Point mutations in a nanobody against an archaeal flavodoxin-like protein

The binder covered a surface of loops and adjoining helical residues on its target, a flavodoxin-like domain-containing protein from Archaea. This surface offered acidic and basic side chains, exposed backbone groups and a few nonpolar residues. The binder was a 119-residue nanobody (VHH), numbered sequentially rather than by an antibody scheme. All structures and outcomes were computed, and none was confirmed by experiment.

Target sequence: MKILITYFSNTGNTEKVANAMKDALSDQEIDLFKAKEMNPQNLNNYDIVILGSGIYAGKINRSILDLMKRADQIPSKFILFNTHASLEHYQHSFKRVKKIISNAGAEVIGEWDCRGDNIGLPKEIIEQRLASLPPEERKKAEKSQKDLKGRPNNEDLNNAKKFITSIIK

Starting binder sequence: EVQLVESGGGVVQPGGSLRLSCAASGFTFSSRSMYWYRQAAGIERELIASISKSGSTNYVDSVKGRFTISRDNSENTMYLQMNSLRAEDTGLYYCAAYVLEGSRIRRYWGQGTLVTVSS

A model of the two together, with the target as the first chain:
Amino acid sequence: MKILITYFSNTGNTEKVANAMKDALSDQEIDLFKAKEMNPQNLNNYDIVILGSGIYAGKINRSILDLMKRADQIPSKFILFNTHASLEHYQHSFKRVKKIISNAGAEVIGEWDCRGDNIGLPKEIIEQRLASLPPEERKKAEKSQKDLKGRPNNEDLNNAKKFITSIIK
Amino acid sequence: EVQLVESGGGVVQPGGSLRLSCAASGFTFSSRSMYWYRQAAGIERELIASISKSGSTNYVDSVKGRFTISRDNSENTMYLQMNSLRAEDTGLYYCAAYVLEGSRIRRYWGQGTLVTVSS
């Protein structure tokens, strides 16, 4: 069984998860490529394709959608994952990719997500946003920002490993 | 051995109509969804209509209300009725199907039929 992990990662969060999944599947024939590096026609080399992306404005990166639109041959089985800073607006991020998969008669056999720290935003911008909120909203947003810090953390990566092995092994 | 053959393309004036056909062989036609794509010059092929094995249809917004996809499983043939044609509809029209081959799904294409909308 040959497995591909292909992903888009702007800040490295999604890449950390992808590497954790690869490490958990080290006893399998597995390749890891950024989506922009993949030739769409090479998806046929794999029995399972794992697609990953960071989430921006509720959307996966266009490179994932473009890969799926251009492939003429695909496996029958896909796994999806994302990393997201927001607690909301990530749940439908793969809608268009899922439509391509289902239209082809393929199946999404698992989907996973975790939070990823917004390390690309300057600390000053984050503080300004928090300070502009009403007190109750500010307290909730400050708690959410604390939870986000340092994620994906070791617990997140271990959960990613458990998830992927529960589906593949 | 899978073959998809389009026909029915041609030159038509704006506002005119054409009916495209896609004859299929080499797979169980009645068990597969079927698709029409089009390709304008300099642009990648884009999906414009689909029809499921049970006859459920989908269209992109640019063709809704003007194009009708249909299928005849007894003739292994899919159709695209194109009405109210516009210059922007000019392009190569391809039929497509996804066929399961072992653990893989392969998308097959026809050769394309040219539709030209010009005065």

At the outset, most contacts came from the binder's third complementarity-determining region (CDR3). In addition, Tyr35 of CDR1 met target Asn103, while the framework residues Glu44 and Trp109 formed a salt bridge with target Arg70 and a hydrogen bond with target Asp72, respectively. Each design was made from, and compared with, the best sequence so far, called the parent sequence.

(1) In terms of target binding, Arg107→Lys in CDR3 was predicted to make the binder inferior to the parent sequence. The arginine had hydrogen-bonded to the backbone of target Lys69 and Ala71, and held target Asp72 through a salt bridge, packing and a bond between backbones. The variant could not be placed reliably. Lysine retained the charge, which suggested that arginine's branched set of hydrogen-bond donors also mattered.

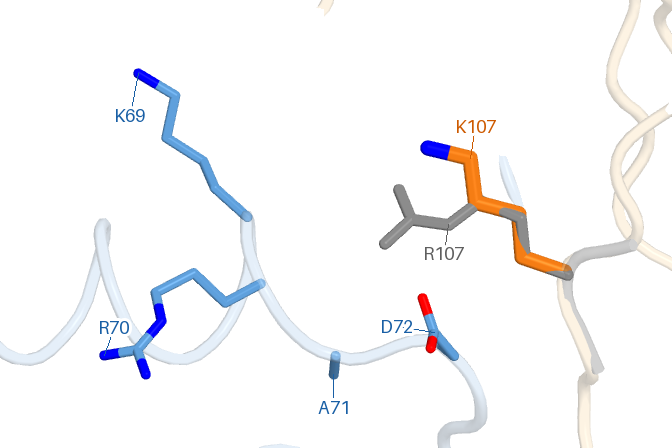
Arg107→Lys, with the old side chain in gray, the new one in orange and target Lys69, Arg70, Ala71 and Asp72 in blue. Throughout, dashed lines are the polar contacts of just the one model drawn; the text counts only contacts that most of the models share.

(2) Asn58→Leu in CDR2 was assessed, and the computed verdict was a loss. The asparagine had only grazed target Lys99, and the leucine design gave no dependable binding arrangement. So marginal a contact did not explain the result.

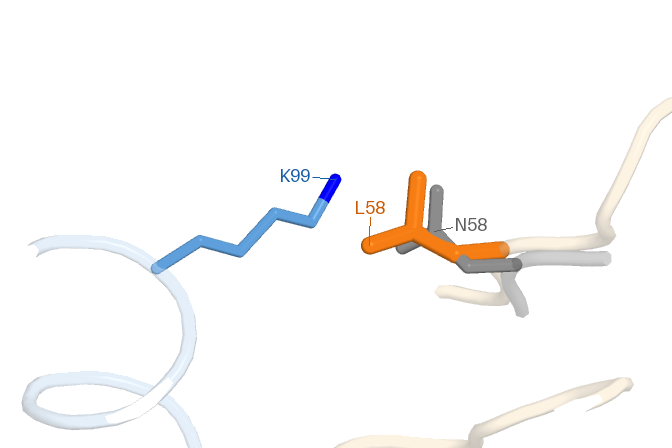
Arg's neighbouring loop is not implied here; Asn58→Leu is shown with target Lys99.

(3) For Arg106→Ser in CDR3, the predicted consequence was that binding worsened. The arginine had rested against target Gln73, whereas the variant's position on the target was uncertain. Serine may have been too short to supply that packing, although the lost positive charge could also have contributed.

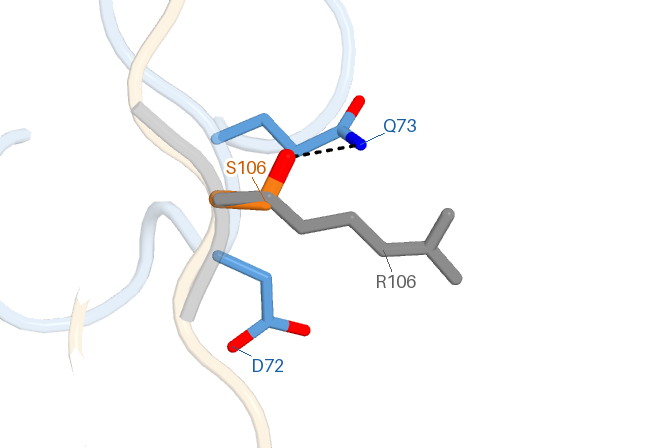
Arg106→Ser beside target Asp72 and Gln73.

(4) Owing to Arg107→Phe, the modelled complex weakened. No trustworthy placement emerged for this design. An uncharged ring without hydrogen-bond donors presumably could replace neither the salt bridge to target Asp72 nor the bonds to the backbone of target Lys69 and Ala71.

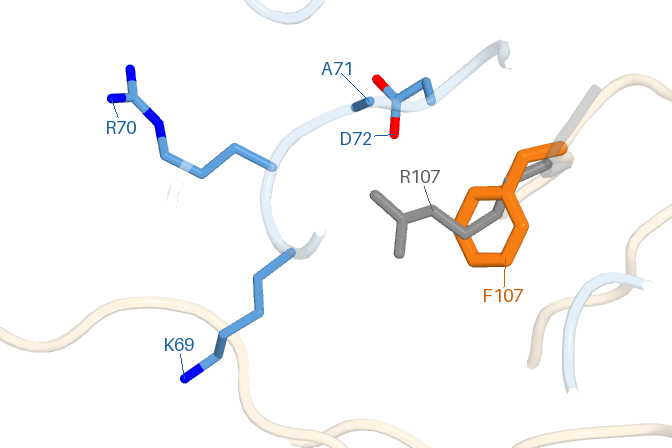
Arg107→Phe, overlaid on the parent's pose, with target Lys69, Arg70, Ala71 and Asp72.

(5) Ile105→Leu in CDR3 was expected to leave the binder poorer than the parent sequence at engaging the target. The isoleucine had made a backbone-to-backbone hydrogen bond with target Ile74 and lain against target Ser76, Ala104, Gly105 and Ala106. The variant's contacts could not be established, so the cost of this conservative mutation went unexplained. The starting sequence remained the parent.

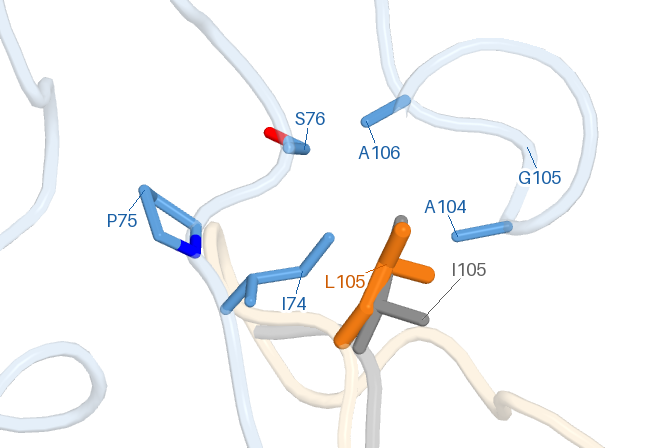
Ile105→Leu among target Ile74, Ser76, Ala104, Gly105 and Ala106.

(6) Evaluation of Tyr98→Trp in CDR3 returned a predicted gain. Tyrosine had packed against target Ala104 alone, while tryptophan kept that contact and also reached target Asp72 and Ile74. The larger indole ring probably helped by spanning two segments of the target that lay far apart in sequence. This design became the parent sequence.

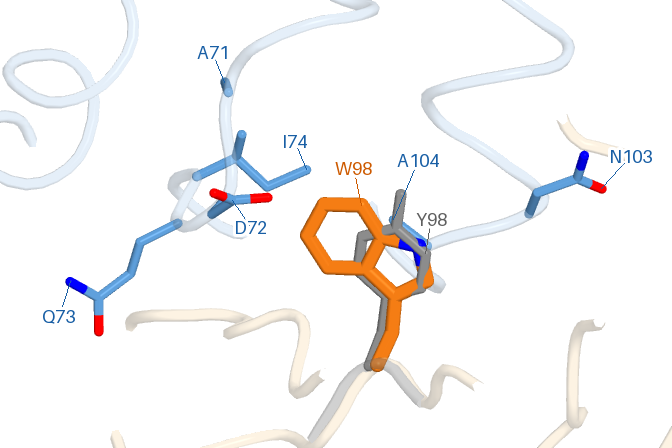
Tyr98→Trp with target Asp72, Ile74, Ala104 and their neighbours.

(7) The computed consequence of Ile105→Asn was that binding held about level. Asparagine preserved the backbone bond to target Ile74 and the packing against target Ala104. It gave up packing on target Ser76, Gly105 and Ala106, but hydrogen-bonded to Ser76 and the backbone of target Pro75. The polar contacts apparently offset the lost packing, and the parent kept Ile105.

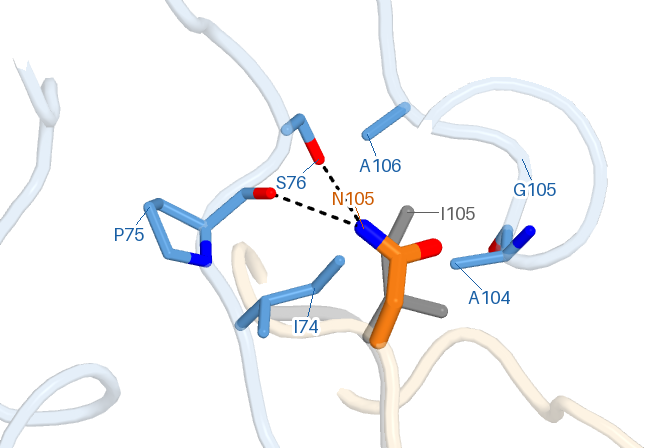
Ile105→Asn near target Ile74, Pro75, Ser76 and Ala104.

(8) With Ser103→Asp in CDR3, the predicted complex strengthened. Serine had only brushed target Asp47, Pro75 and Ser76. Aspartate placed a negative charge near target Asp47, which would ordinarily be repulsive, so the contacts did not account for the improvement. The mutation was carried forward alongside Trp98.

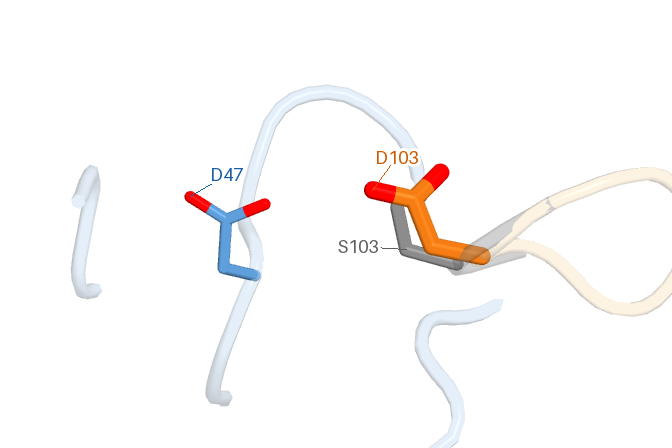
Ser103→Asp next to target Asp47.

(9) In predicted binding, Trp98→Phe made the binder far inferior to the parent sequence. Tryptophan had contacted target Asp72, Ile74 and Ala104, and no reliable complex was obtained with phenylalanine. Together with the earlier advantage over tyrosine, this suggested that a single ring was too small to cover the patch as well as indole did.

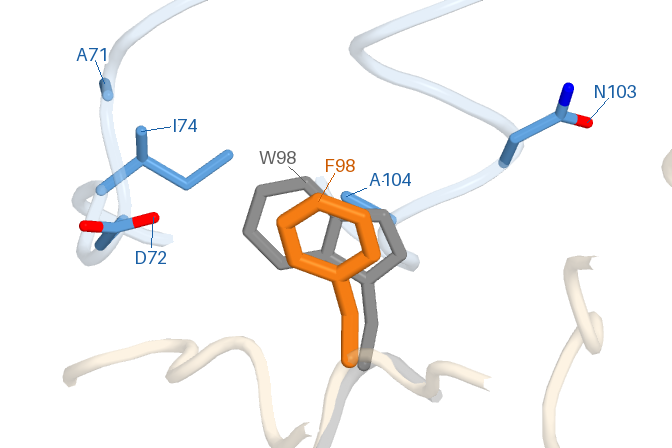
Trp98→Phe with target Ala71, Asp72, Ile74, Asn103 and Ala104.

(10) Arg107→Ile was examined, and the verdict was a large predicted loss. The binder no longer had a well-defined position on the target. A branched hydrocarbon offered nothing to pair with the carboxylate of target Asp72 or the backbone of target Lys69 and Ala71, which was the likely cause.

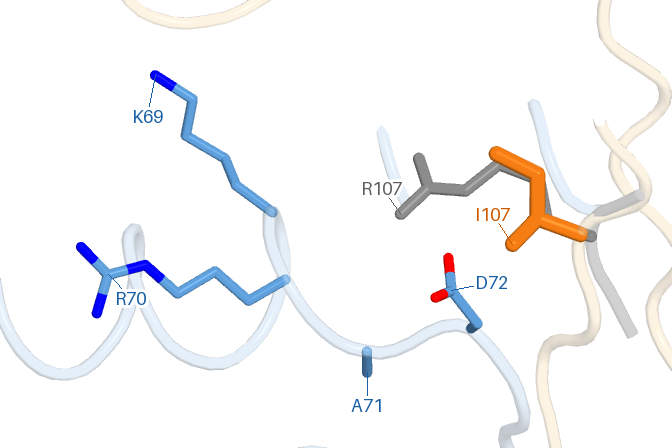
Arg107→Ile, superimposed on the parent's pose, beside target Lys69, Arg70, Ala71 and Asp72.

(11) The effect of Arg104→Met in CDR3 was that modelled binding declined. Arginine had formed a salt bridge with target Asp47, hydrogen-bonded to the backbone of target Asn44 and Tyr46, and packed against Asn44. Methionine merely lay against target Asn44 and Pro75. That packing seemed an inadequate substitute for the polar interactions, and the parent retained Arg104.

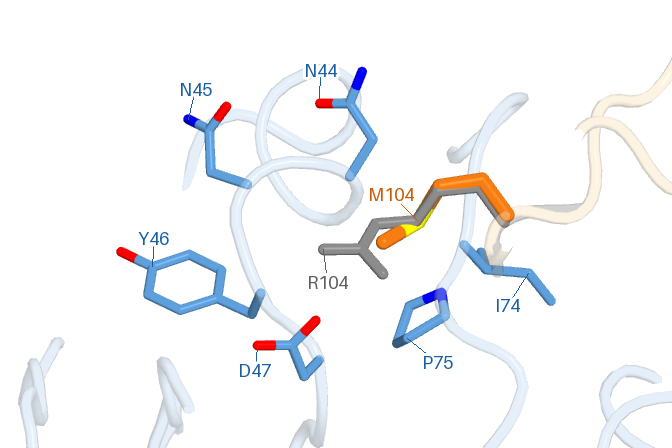
Arg104→Met near target Asn44, Tyr46, Asp47 and Pro75.

(12) As a result of Arg107→Gly, the computed complex weakened greatly. The variant could not be positioned with any certainty. Glycine removed the entire side chain that had engaged target Lys69, Ala71 and Asp72, and it may also have loosened the CDR3 backbone that bonded to Asp72.

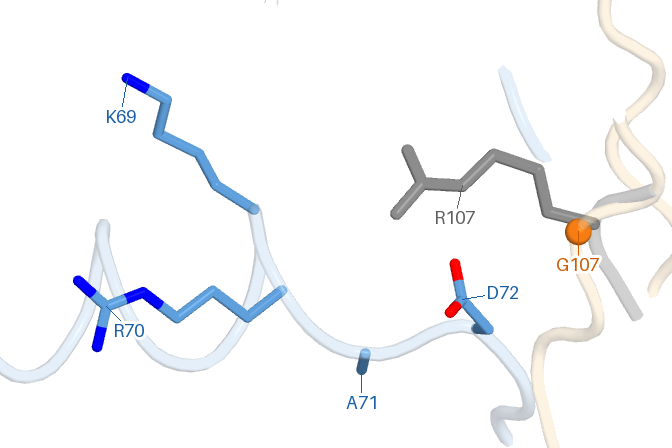
Arg107→Gly, laid onto the parent's pose, with target Lys69, Arg70, Ala71 and Asp72.

(13) Tyr35→Thr in CDR1 was predicted to make the binder superior to the parent sequence. Tyrosine had packed against target Asn103 and bonded to its backbone, and threonine also hydrogen-bonded to that residue. Elsewhere, binder Ser33 gained packing on target Asn103 and binder Asn58 on target Lys99, while binder Ile105 lost contact with target Gly105. The smaller side chain may have let CDR1 and CDR2 settle closer to the target helix. This design became the parent sequence.

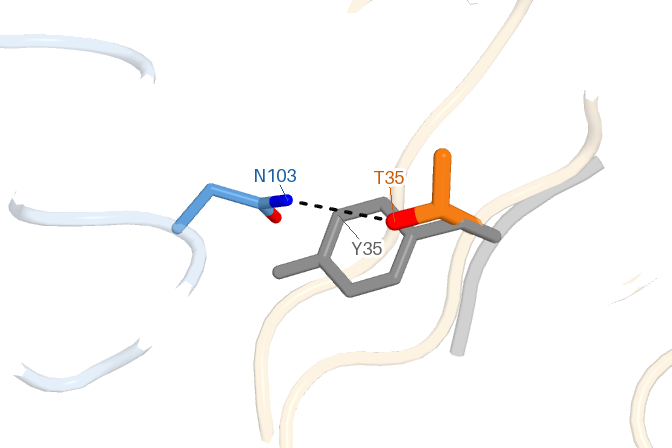
Tyr35→Thr beside target Asn103.

(14) Ile105→Leu was assessed in this newer parent, and the computed verdict was neutral. Leucine kept the backbone bond to target Ile74 and the packing on target Ser76, Ala104 and Ala106. It added packing on target Ile74 and Gly105, but binder Thr35 lost its hydrogen bond to target Asn103, and these changes may have cancelled. The contrast with design 5 suggested that the effect depended on the surrounding sequence. Ile105 was retained.

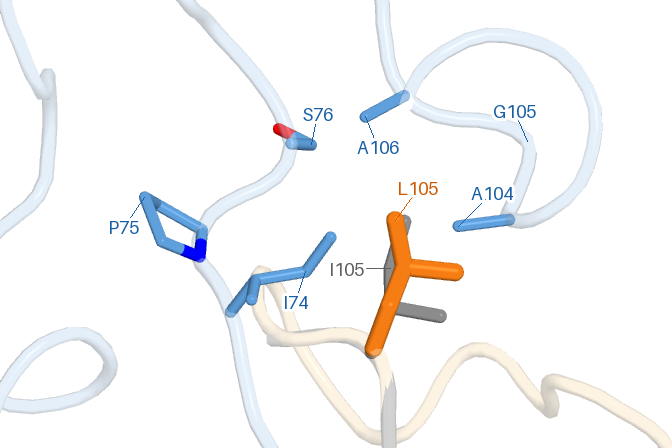
Ile105→Leu with target Ile74, Pro75, Ser76, Ala104, Gly105 and Ala106.

(15) For Arg104→Ile, the expected consequence was weaker binding. Isoleucine touched target Asn44 and Gln73 but lacked arginine's salt bridge to target Asp47 and its bonds to the backbone of target Asn44 and Tyr46. As with methionine, a nonpolar side chain appeared poorly suited to this polar site, and the mutation was not kept.

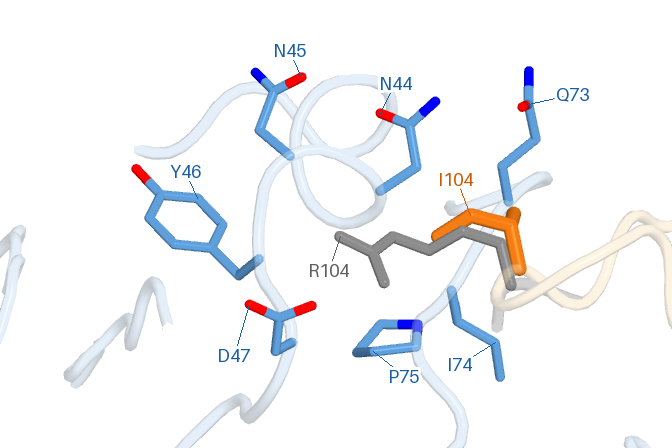
Arg104→Ile near target Asn44, Tyr46, Asp47 and Gln73.

The best sequence overall was design 13, which combined Tyr35→Thr, Tyr98→Trp and Ser103→Asp. It was predicted to bind far better than the starting sequence, and its interface was modelled with confidence.

Final binder sequence: EVQLVESGGGVVQPGGSLRLSCAASGFTFSSRSMTWYRQAAGIERELIASISKSGSTNYVDSVKGRFTISRDNSENTMYLQMNSLRAEDTGLYYCAAWVLEGDRIRRYWGQGTLVTVSS

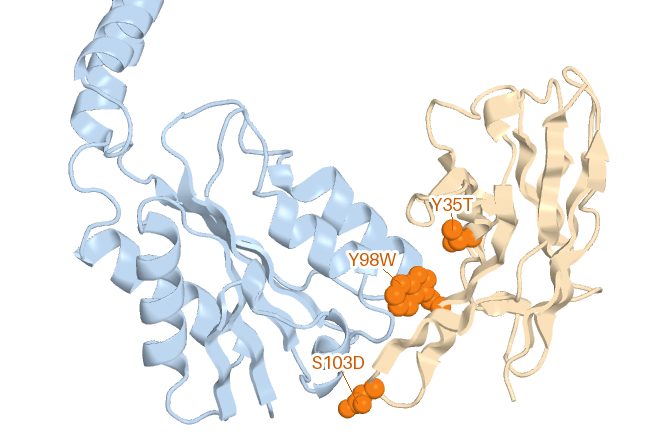
The whole final complex, with the target in pale blue, the binder in pale orange and side chains that differ from the start as orange spheres.

Taken together, the predictions favored a CDR3 anchored by arginines at binder positions 104 and 107, each pairing with a target aspartate (Asp47 and Asp72, respectively) while bonding to nearby backbone. They also favored tryptophan at binder position 98, spanning target Asp72, Ile74 and Ala104, and the small polar threonine at position 35, facing target Asn103. Aspartate was preferred to serine at binder position 103, for reasons the contacts did not reveal. Binder position 105 bonded to target Ile74 through its backbone and tolerated asparagine or leucine in later parents, without benefit.

The changes to avoid, according to the predictions, were any of the tested replacements for binder Arg107, including lysine, along with nonpolar residues in place of Arg104 and smaller rings in place of Trp98. On the evidence of one design each, serine at binder position 106 and leucine at position 58 were also disfavored.